# Nanobody mutations against a DUF559 domain-containing protein

A histidine on a helix of the target, a DUF559 domain-containing protein from Sphingomonadaceae, sits among side chains from all three complementarity-determining regions (CDRs) of the starting nanobody. All structures and binding outcomes here are computed predictions, and none comes from an assay.

Target sequence: MPTIRPTNPHARTLRREATDAERALWARVRNRQVDGHKIRFQATLGPYVVDFLCAGKGLAIELDGSQHGEEADRTRTAWLEGQGYRVVRFSNVDVLQNLDGVLEAIRHQLAALPDVHDSPSPNPLPQAGEGF

Starting nanobody: EVQLVESGGGLVQPGRSLTLSCAASGFTDGIDYMTWYRQAPGKQRELVAFIGGGKIYYADSVKGRFTISRDNAKNSIYLQMNSLRPEDTALYYCAALEMSGRGYISIYFYWGQGTQVTVSS

Co-folded model of the target and the binder:
Amino acid sequence: MPTIRPTNPHARTLRREATDAERALWARVRNRQVDGHKIRFQATLGPYVVDFLCAGKGLAIELDGSQHGEEADRTRTAWLEGQGYRVVRFSNVDVLQNLDGVLEAIRHQLAALPDVHDSPSPNPLPQAGEGF
Amino acid sequence: EVQLVESGGGLVQPGRSLTLSCAASGFTDGIDYMTWYRQAPGKQRELVAFIGGGKIYYADSVKGRFTISRDNAKNSIYLQMNSLRPEDTALYYCAALEMSGRGYISIYFYWGQGTQVTVSS
Repeated sequence: MPTIRPTNPHARTLRREATDAERALWARVRNRQVDGHKIRFQATLGPYVVDFLCAGKGLAIELDGSQHGEEADRTRTAWLEGQGYRVVRFSNVDVLQNLDGVLEAIRHQLAALPDVHDSPSPNPLPQAGEGF
Repeated sequence: EVQLVESGGGLVQPGRSLTLSCAASGFTDGIDYMTWYRQAPGKQRELVAFIGGGKIYYADSVKGRFTISRDNAKNSIYLQMNSLRPEDTALYYCAALEMSGRGYISIYFYWGQGTQVTVSS
């Protein structure tokens, strides 16, 4: 396990911006505010905790303010897509500076995806031909 | 440089039809979604219809009355509005959404200035 140094001002700033972005988006998607869809915050899927999940549509939404981790993000996305989720990622900058655009992108994704509740499995099955 | 220009609005009687047009220019890549919105005075912006990603979407309030179509050669979309009602009165504007990325989606969201539709006797 890597050792975290006690004071890293850059790491603290990035963590605060990530928290602010999550909070800003959650305030706008909670309580079925986006076309009546139930969106969960910090949902567990297998080895991952996704930032926002609409299970009824099979949509996972990830926020990222990190300048690194593109390989880990590819692995995470591949796993989630293999479980049948559509994965979208937004930068924390877009969330904080273009929240309305992020929300409209989410609305477009939700409207285009089929309902998942017809699946007999507790985990969603892969969604054929539903990519964007 | 990126421009969206709406046209085709006007004053019409209830039950009549109008066709709105939105011409897009200044894009170097393809547009993923083109969308019609409307906003009536004192009300929130409403998504009316979009076309993109091999899909067409209509809000419940217009389903069966409105038809969106796209002409890729003209880089334009249209909204055919049939059986118009007074509650369809609004400023109608188009938007273009460009979503791209290999792990992170970049969002470029562009708006037109709108064309007024008024449905009144």

Numbering is sequential along each chain, not an antibody scheme, and all mutations are in the binder.

That histidine, target His108, hydrogen bonds with binder Thr35 and lies against binder Tyr33, Phe50 and Leu97. CDR3 also reaches a target strand, where binder Ile105 pairs backbone to backbone with target Arg89.

## Step 1: threonine 35 to alanine, phenylalanine 50 to leucine

Predicted binding is weaker, so the starting design stays. Thr35 in CDR1 and Phe50 in CDR2 both meet target His108, and Phe50 also covers target Ala111. The variant cannot be placed reliably, but removing a hydroxyl and an aromatic ring plausibly leaves the histidine less well held.

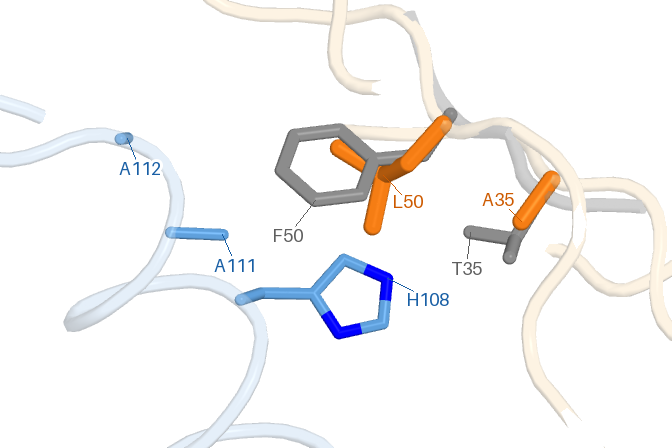
Threonine 35 to alanine and phenylalanine 50 to leucine, overlaid on the earlier pose, with old side chains gray, new ones orange, and target His108, Ala111 and Ala112 blue. The close-ups each come from a single predicted structure, whose polar contacts are dashed; the discussion ignores those that don't recur across predictions.

## Step 2: glycine 103 to valine, phenylalanine 109 to isoleucine

The modelled interface improves, and both CDR3 mutations are carried forward. Their own contacts hardly change: position 103 still grazes target Arg89, and position 109 still rests on target Glu104. The pose shifts, however. Binder Ile105 now reaches target Phe90, while binder Ile107 gains contact with target Gly101 and a backbone hydrogen bond to Asn98. This reseating may explain the gain, though neither mutation can be credited alone.

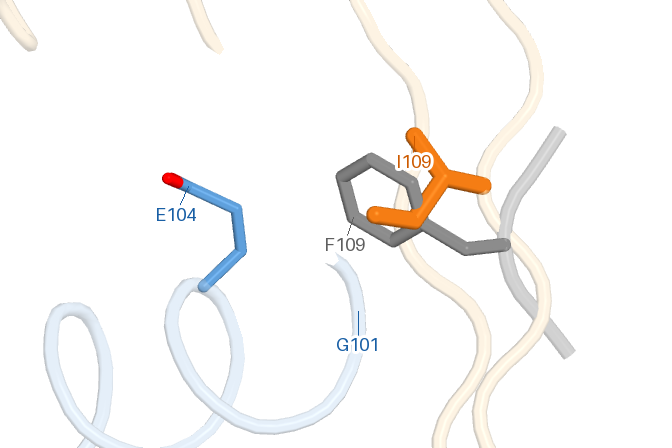
Phenylalanine 109 to isoleucine, beside target Gly101 and Glu104.

## Step 3: tyrosine 57 to isoleucine, isoleucine 107 to proline, isoleucine 109 to glutamate

Computed binding goes down sharply, and the set is dropped. Tyr57 in CDR2 normally covers target Ala111, while Ile107 in CDR3 nestles among target Phe90, Gly101, Val102 and Ala105. No dependable pose emerges. Proline lacks an amide hydrogen and may disrupt the loop's backbone bonding, and the new glutamate could repel target Glu104.

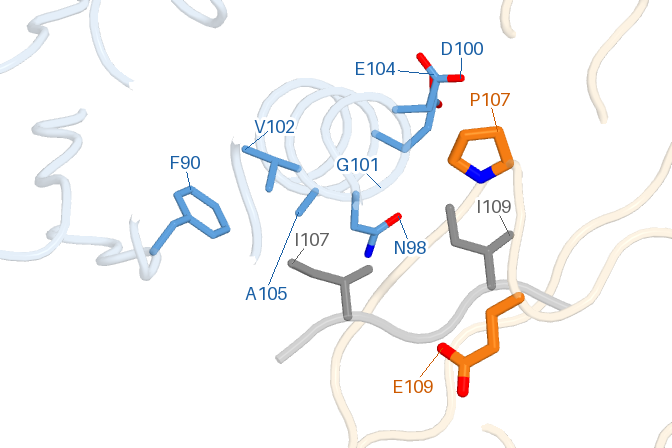
Isoleucine 107 to proline and isoleucine 109 to glutamate, overlaid on the earlier pose near target Phe90, Asn98 and Glu104.

## Step 4: threonine 35 to glutamine, tyrosine 104 to isoleucine, isoleucine 105 to threonine

This combination is expected to reduce affinity greatly and is not kept. In the best design so far, Thr35 hydrogen bonds to target His108, Tyr104 in CDR3 to target Asp73, and Ile105 lies against target Val88 and Phe90. The new contacts are uncertain, but isoleucine cannot supply tyrosine's hydroxyl, and threonine brings polarity to a nonpolar patch.

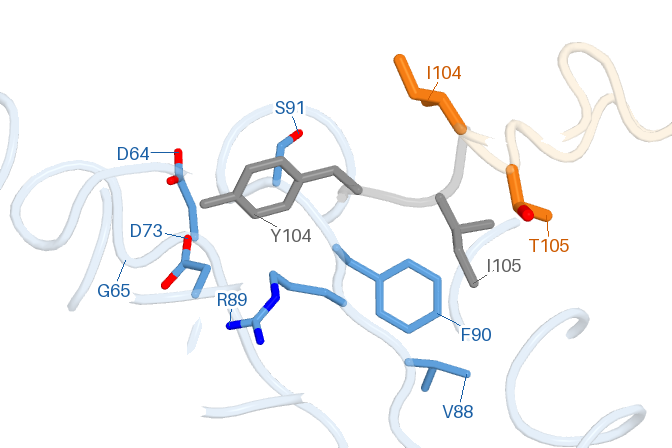
Tyrosine 104 to isoleucine and isoleucine 105 to threonine, overlaid on the earlier pose near target Asp73, Val88, Arg89 and Phe90.

## Step 5: lysine 55 to serine, arginine 102 to threonine

Predicted binding is essentially unchanged, and the step 2 design stays. In CDR2, serine gives up lysine's packing and hydrogen bond at target Ala112. In CDR3, Arg102 has no lasting partner, and threonine only brushes target Glu70. Neither long, positively charged side chain appears essential.

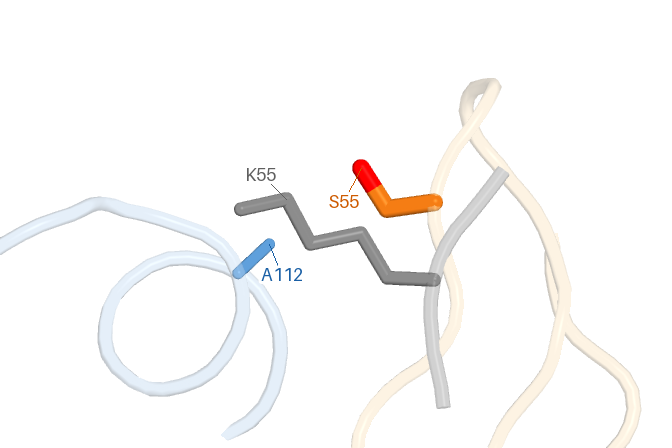
Lysine 55 to serine, beside target Ala112.

## Step 6: phenylalanine 50 to leucine, valine 103 to arginine

The modelled interface deteriorates severely, and the pair is discarded. Phe50 again gives up the ring that covers target His108 and Ala111, while the new arginine could put positive charge near target Arg89. Either may hurt, and there is no trustworthy pose to distinguish them.

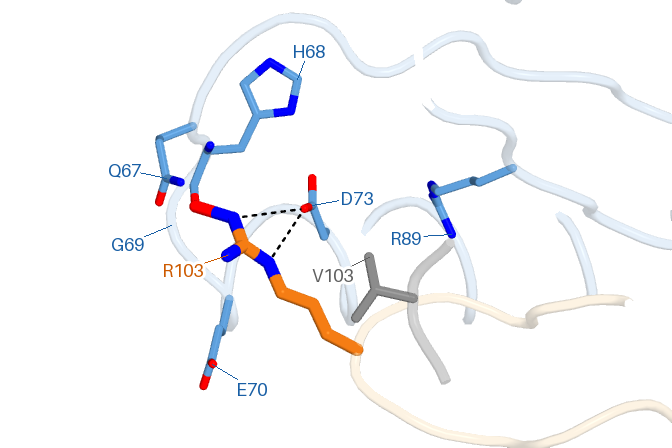
Valine 103 to arginine, near target Glu70, Asp73 and Arg89.

## Step 7: methionine 99 to leucine, valine 103 to glycine

Computed binding goes down, so neither CDR3 mutation is kept. Met99 spans target Ala105 and Gln109, whereas the shorter, branched leucine only skims Ala105. Glycine retains the faint contact with target Arg89 but may loosen the loop. Lost reach and added flexibility are both plausible causes.

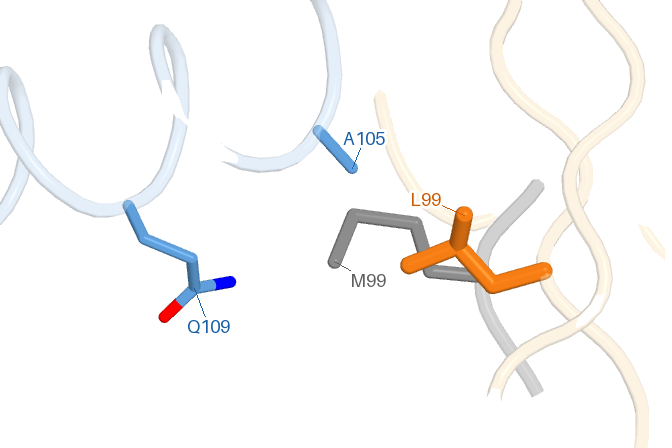
Methionine 99 to leucine, beside target Ala105 and Gln109.

## Step 8: lysine 55 to serine, arginine 102 to threonine, isoleucine 107 to valine

Predicted binding is much stronger, and all three mutations enter the best design so far. The first two are neutral together in step 5, which points to the valine, at least in their company.

One carbon smaller than isoleucine, Val107 keeps the contacts with target Phe90, Gly101, Val102 and Ala105, and its backbone now hydrogen bonds to target Asp94 as well as Asn98. Binder Tyr33 gains a hydrogen bond to target Gln109, and binder Leu97 reaches target Ala105. The smaller side chain may let CDR3 settle closer. Ser55 here preserves the bond to the backbone of target Ala112, while Thr102 has no stable partner.

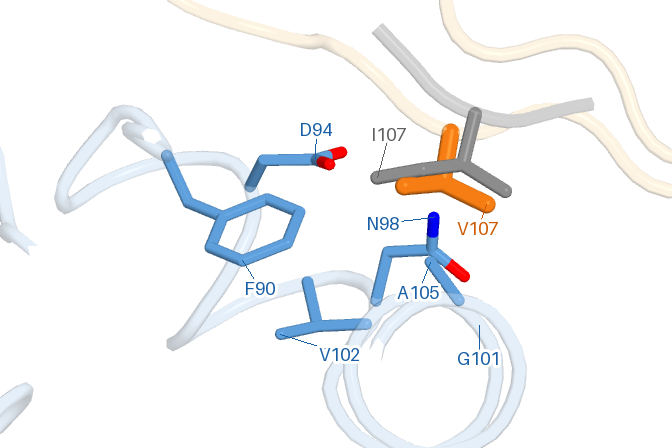
Isoleucine 107 to valine, among target Phe90, Asp94, Asn98, Gly101, Val102 and Ala105.

## Step 9: valine 103 to glycine, isoleucine 109 to phenylalanine

Reversing step 2 is expected to reduce affinity, so valine and isoleucine stay. Glycine still grazes target Arg89 but loses valine's light contacts with target Asp73 and Arg74. Phenylalanine touches target Gly101 in addition to Glu104, yet binder Leu97 loses contact with that glutamate. The larger ring may gain surface at a neighbour's expense.

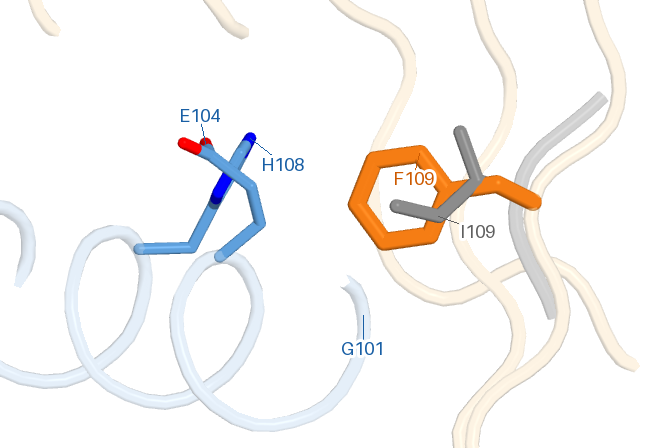
Isoleucine 109 to phenylalanine, near target Gly101, Glu104 and His108.

## Step 10: tyrosine 33 to asparagine, valine 103 to tyrosine, isoleucine 105 to tyrosine

Computed binding falls steeply, and the step 8 design stands. Tyr33 in CDR1 both leans on target His108 and bonds to Gln109, a span asparagine probably cannot cover. Two added rings could also crowd CDR3 where it pairs with target Arg89, although the variant's placement is unresolved.

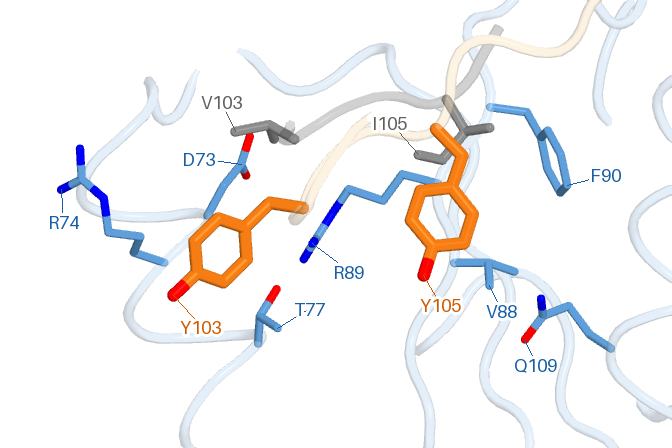
Valine 103 to tyrosine and isoleucine 105 to tyrosine, near target Asp73, Arg74, Arg89 and Phe90.

## Step 11: tyrosine 33 to threonine, isoleucine 109 to histidine

This pair makes predicted binding far weaker and is set aside. Threonine is probably too short to replace Tyr33 at target His108 and Gln109. Histidine substitutes a polar ring for the aliphatic group against target Glu104. With no reliable pose, the cause remains open.

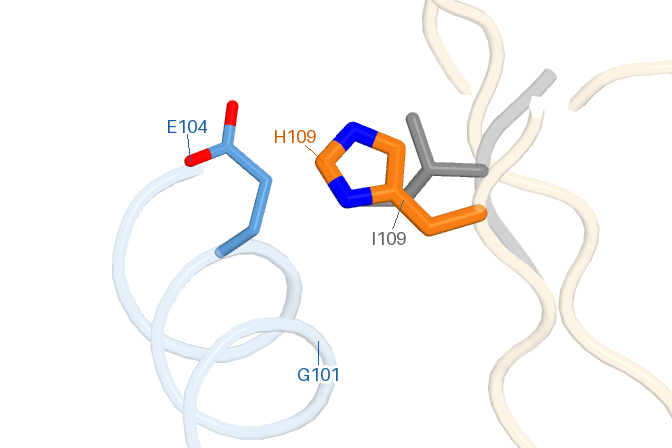
Isoleucine 109 to histidine, beside target Gly101 and Glu104.

## Step 12: leucine 97 to isoleucine, tyrosine 104 to histidine

The modelled interface deteriorates greatly, and both CDR3 mutations are dropped. Ile97 retains target His108 but loses Glu104 and Ala105. His104 still lies against target Asp64 and Arg89, but its hydrogen bond moves from target Asp73 to Asp64. Binder Val107 also loses its bond to target Asp94 and its contact with Val102. Even modest changes in branching and length appear able to unseat the loop.

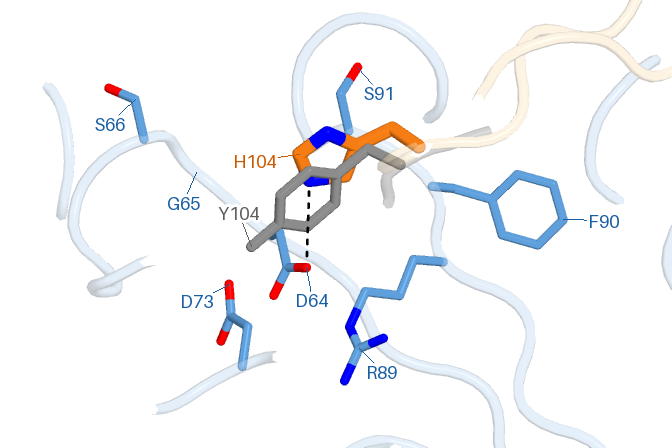
Tyrosine 104 to histidine, near target Asp64, Asp73 and Arg89.

## Step 13: tyrosine 33 to glutamine, phenylalanine 50 to tryptophan, tyrosine 57 to valine

A large loss of affinity is expected, and nothing is carried forward. The three original rings in CDR1 and CDR2 together cover target His108 and Ala111. Removing two and enlarging the third may spoil that fit, though the variant yields no convincing pose.

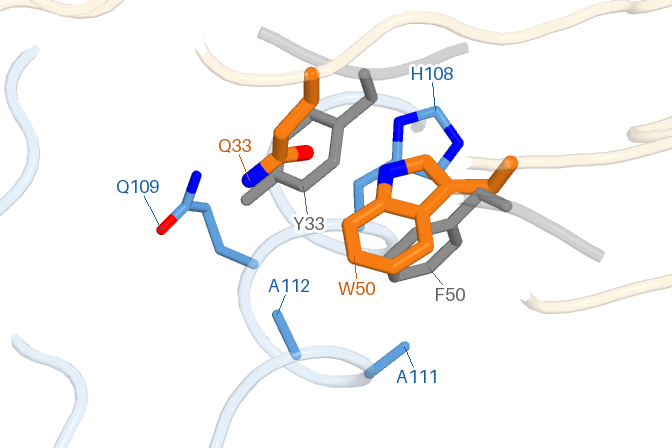
Tyrosine 33 to glutamine and phenylalanine 50 to tryptophan, near target His108, Gln109 and Ala111.

## Step 14: methionine 99 to serine, serine 100 to arginine, valine 107 to leucine

With these CDR3 mutations predicted binding is much weaker, so they are discarded. The new geometry is uncertain. Serine probably cannot match methionine's reach to target Ala105 and Gln109, and leucine may overfill valine's niche by target Phe90. Ser100 has no lasting contact to lose.

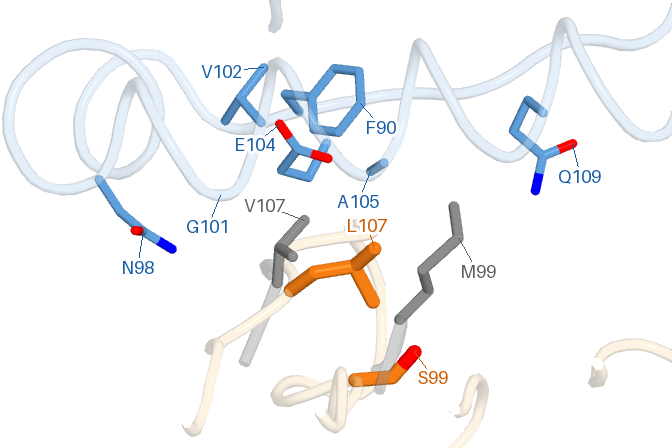
Methionine 99 to serine and valine 107 to leucine, near target Phe90, Val102, Ala105 and Gln109.

## Step 15: threonine 35 to histidine, valine 107 to threonine

Computed binding goes down by a wide margin, leaving the best design so far unchanged. Histidine may be too bulky to replace Thr35 against target His108. Threonine matches valine's shape but would bring a hydroxyl to nonpolar target Phe90 and Val102. Both explanations are inferences, as the variant has no dependable placement.

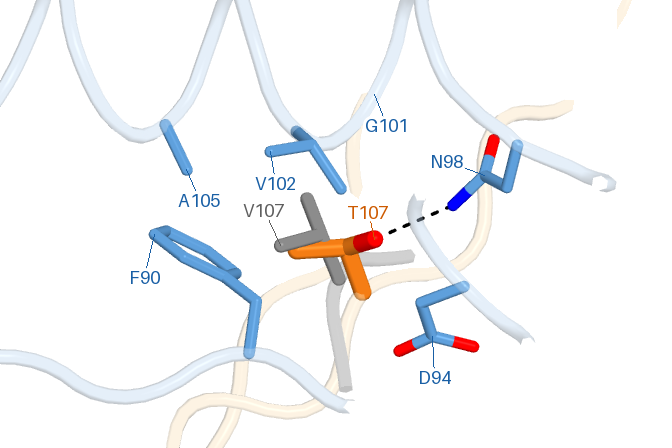
Valine 107 to threonine, among target Phe90, Gly101, Val102 and Ala105.

## Step 16: phenylalanine 50 to histidine, methionine 99 to phenylalanine, valine 107 to arginine

The set is expected to reduce affinity sharply and is not adopted. No clear pose results, but arginine seems too long and charged for valine's niche by target Phe90. Histidine also makes the ring over target His108 more polar, and phenylalanine may adapt less readily than methionine to target Ala105 and Gln109.

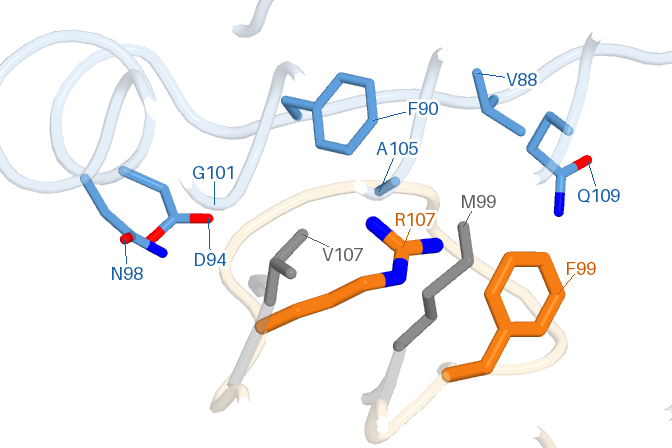
Methionine 99 to phenylalanine and valine 107 to arginine, overlaid on the earlier pose near target Phe90, Ala105 and Gln109.

## The final design and what the predictions favor

The best design overall comes from step 8. It carries lysine 55 to serine, arginine 102 to threonine, glycine 103 to valine, isoleucine 107 to valine and phenylalanine 109 to isoleucine. Its predicted binding is much stronger than the starting nanobody's, and its interface is modelled with moderate confidence.

Final sequence: EVQLVESGGGLVQPGRSLTLSCAASGFTDGIDYMTWYRQAPGKQRELVAFIGGGSIYYADSVKGRFTISRDNAKNSIYLQMNSLRPEDTALYYCAALEMSGTVYISVYIYWGQGTQVTVSS

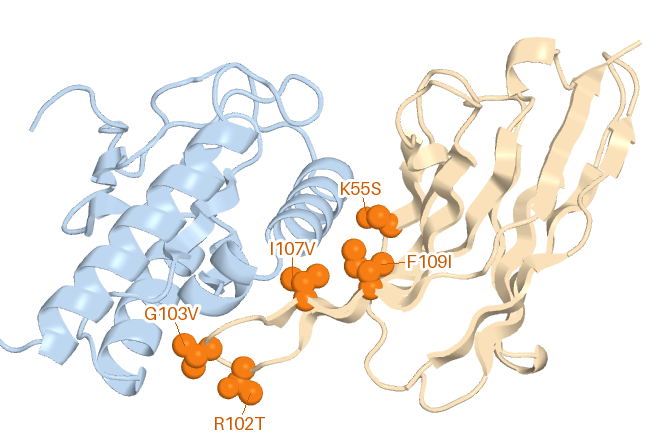
The whole final complex, with the target pale blue, the binder pale orange and the side chains that differ from the start as orange spheres.

The predictions favor a small, branched, nonpolar side chain at binder position 107, with its backbone free to bond to target Asp94 and Asn98. Valine does best among those tried. Along the target helix, they favor aromatic binder residues at 33, 50 and 57, a small hydroxyl at 35, and nonpolar Leu97, Met99 and Ile109. Framework Tyr37 and Leu47 meet target Glu104 and Arg107 respectively, but are never varied. By the target strand, the favored binder residues are Val103, Tyr104 bonding to target Asp73, and Ile105 pairing with target Arg89. Binder positions 55 and 102 tolerate small polar residues.

The predictions disfavor combinations that strip the rings around target His108, replace binder Tyr104, or put a larger, polar or proline residue at binder position 107. Because the mutations come in groups, most of these single-position preferences remain inferences.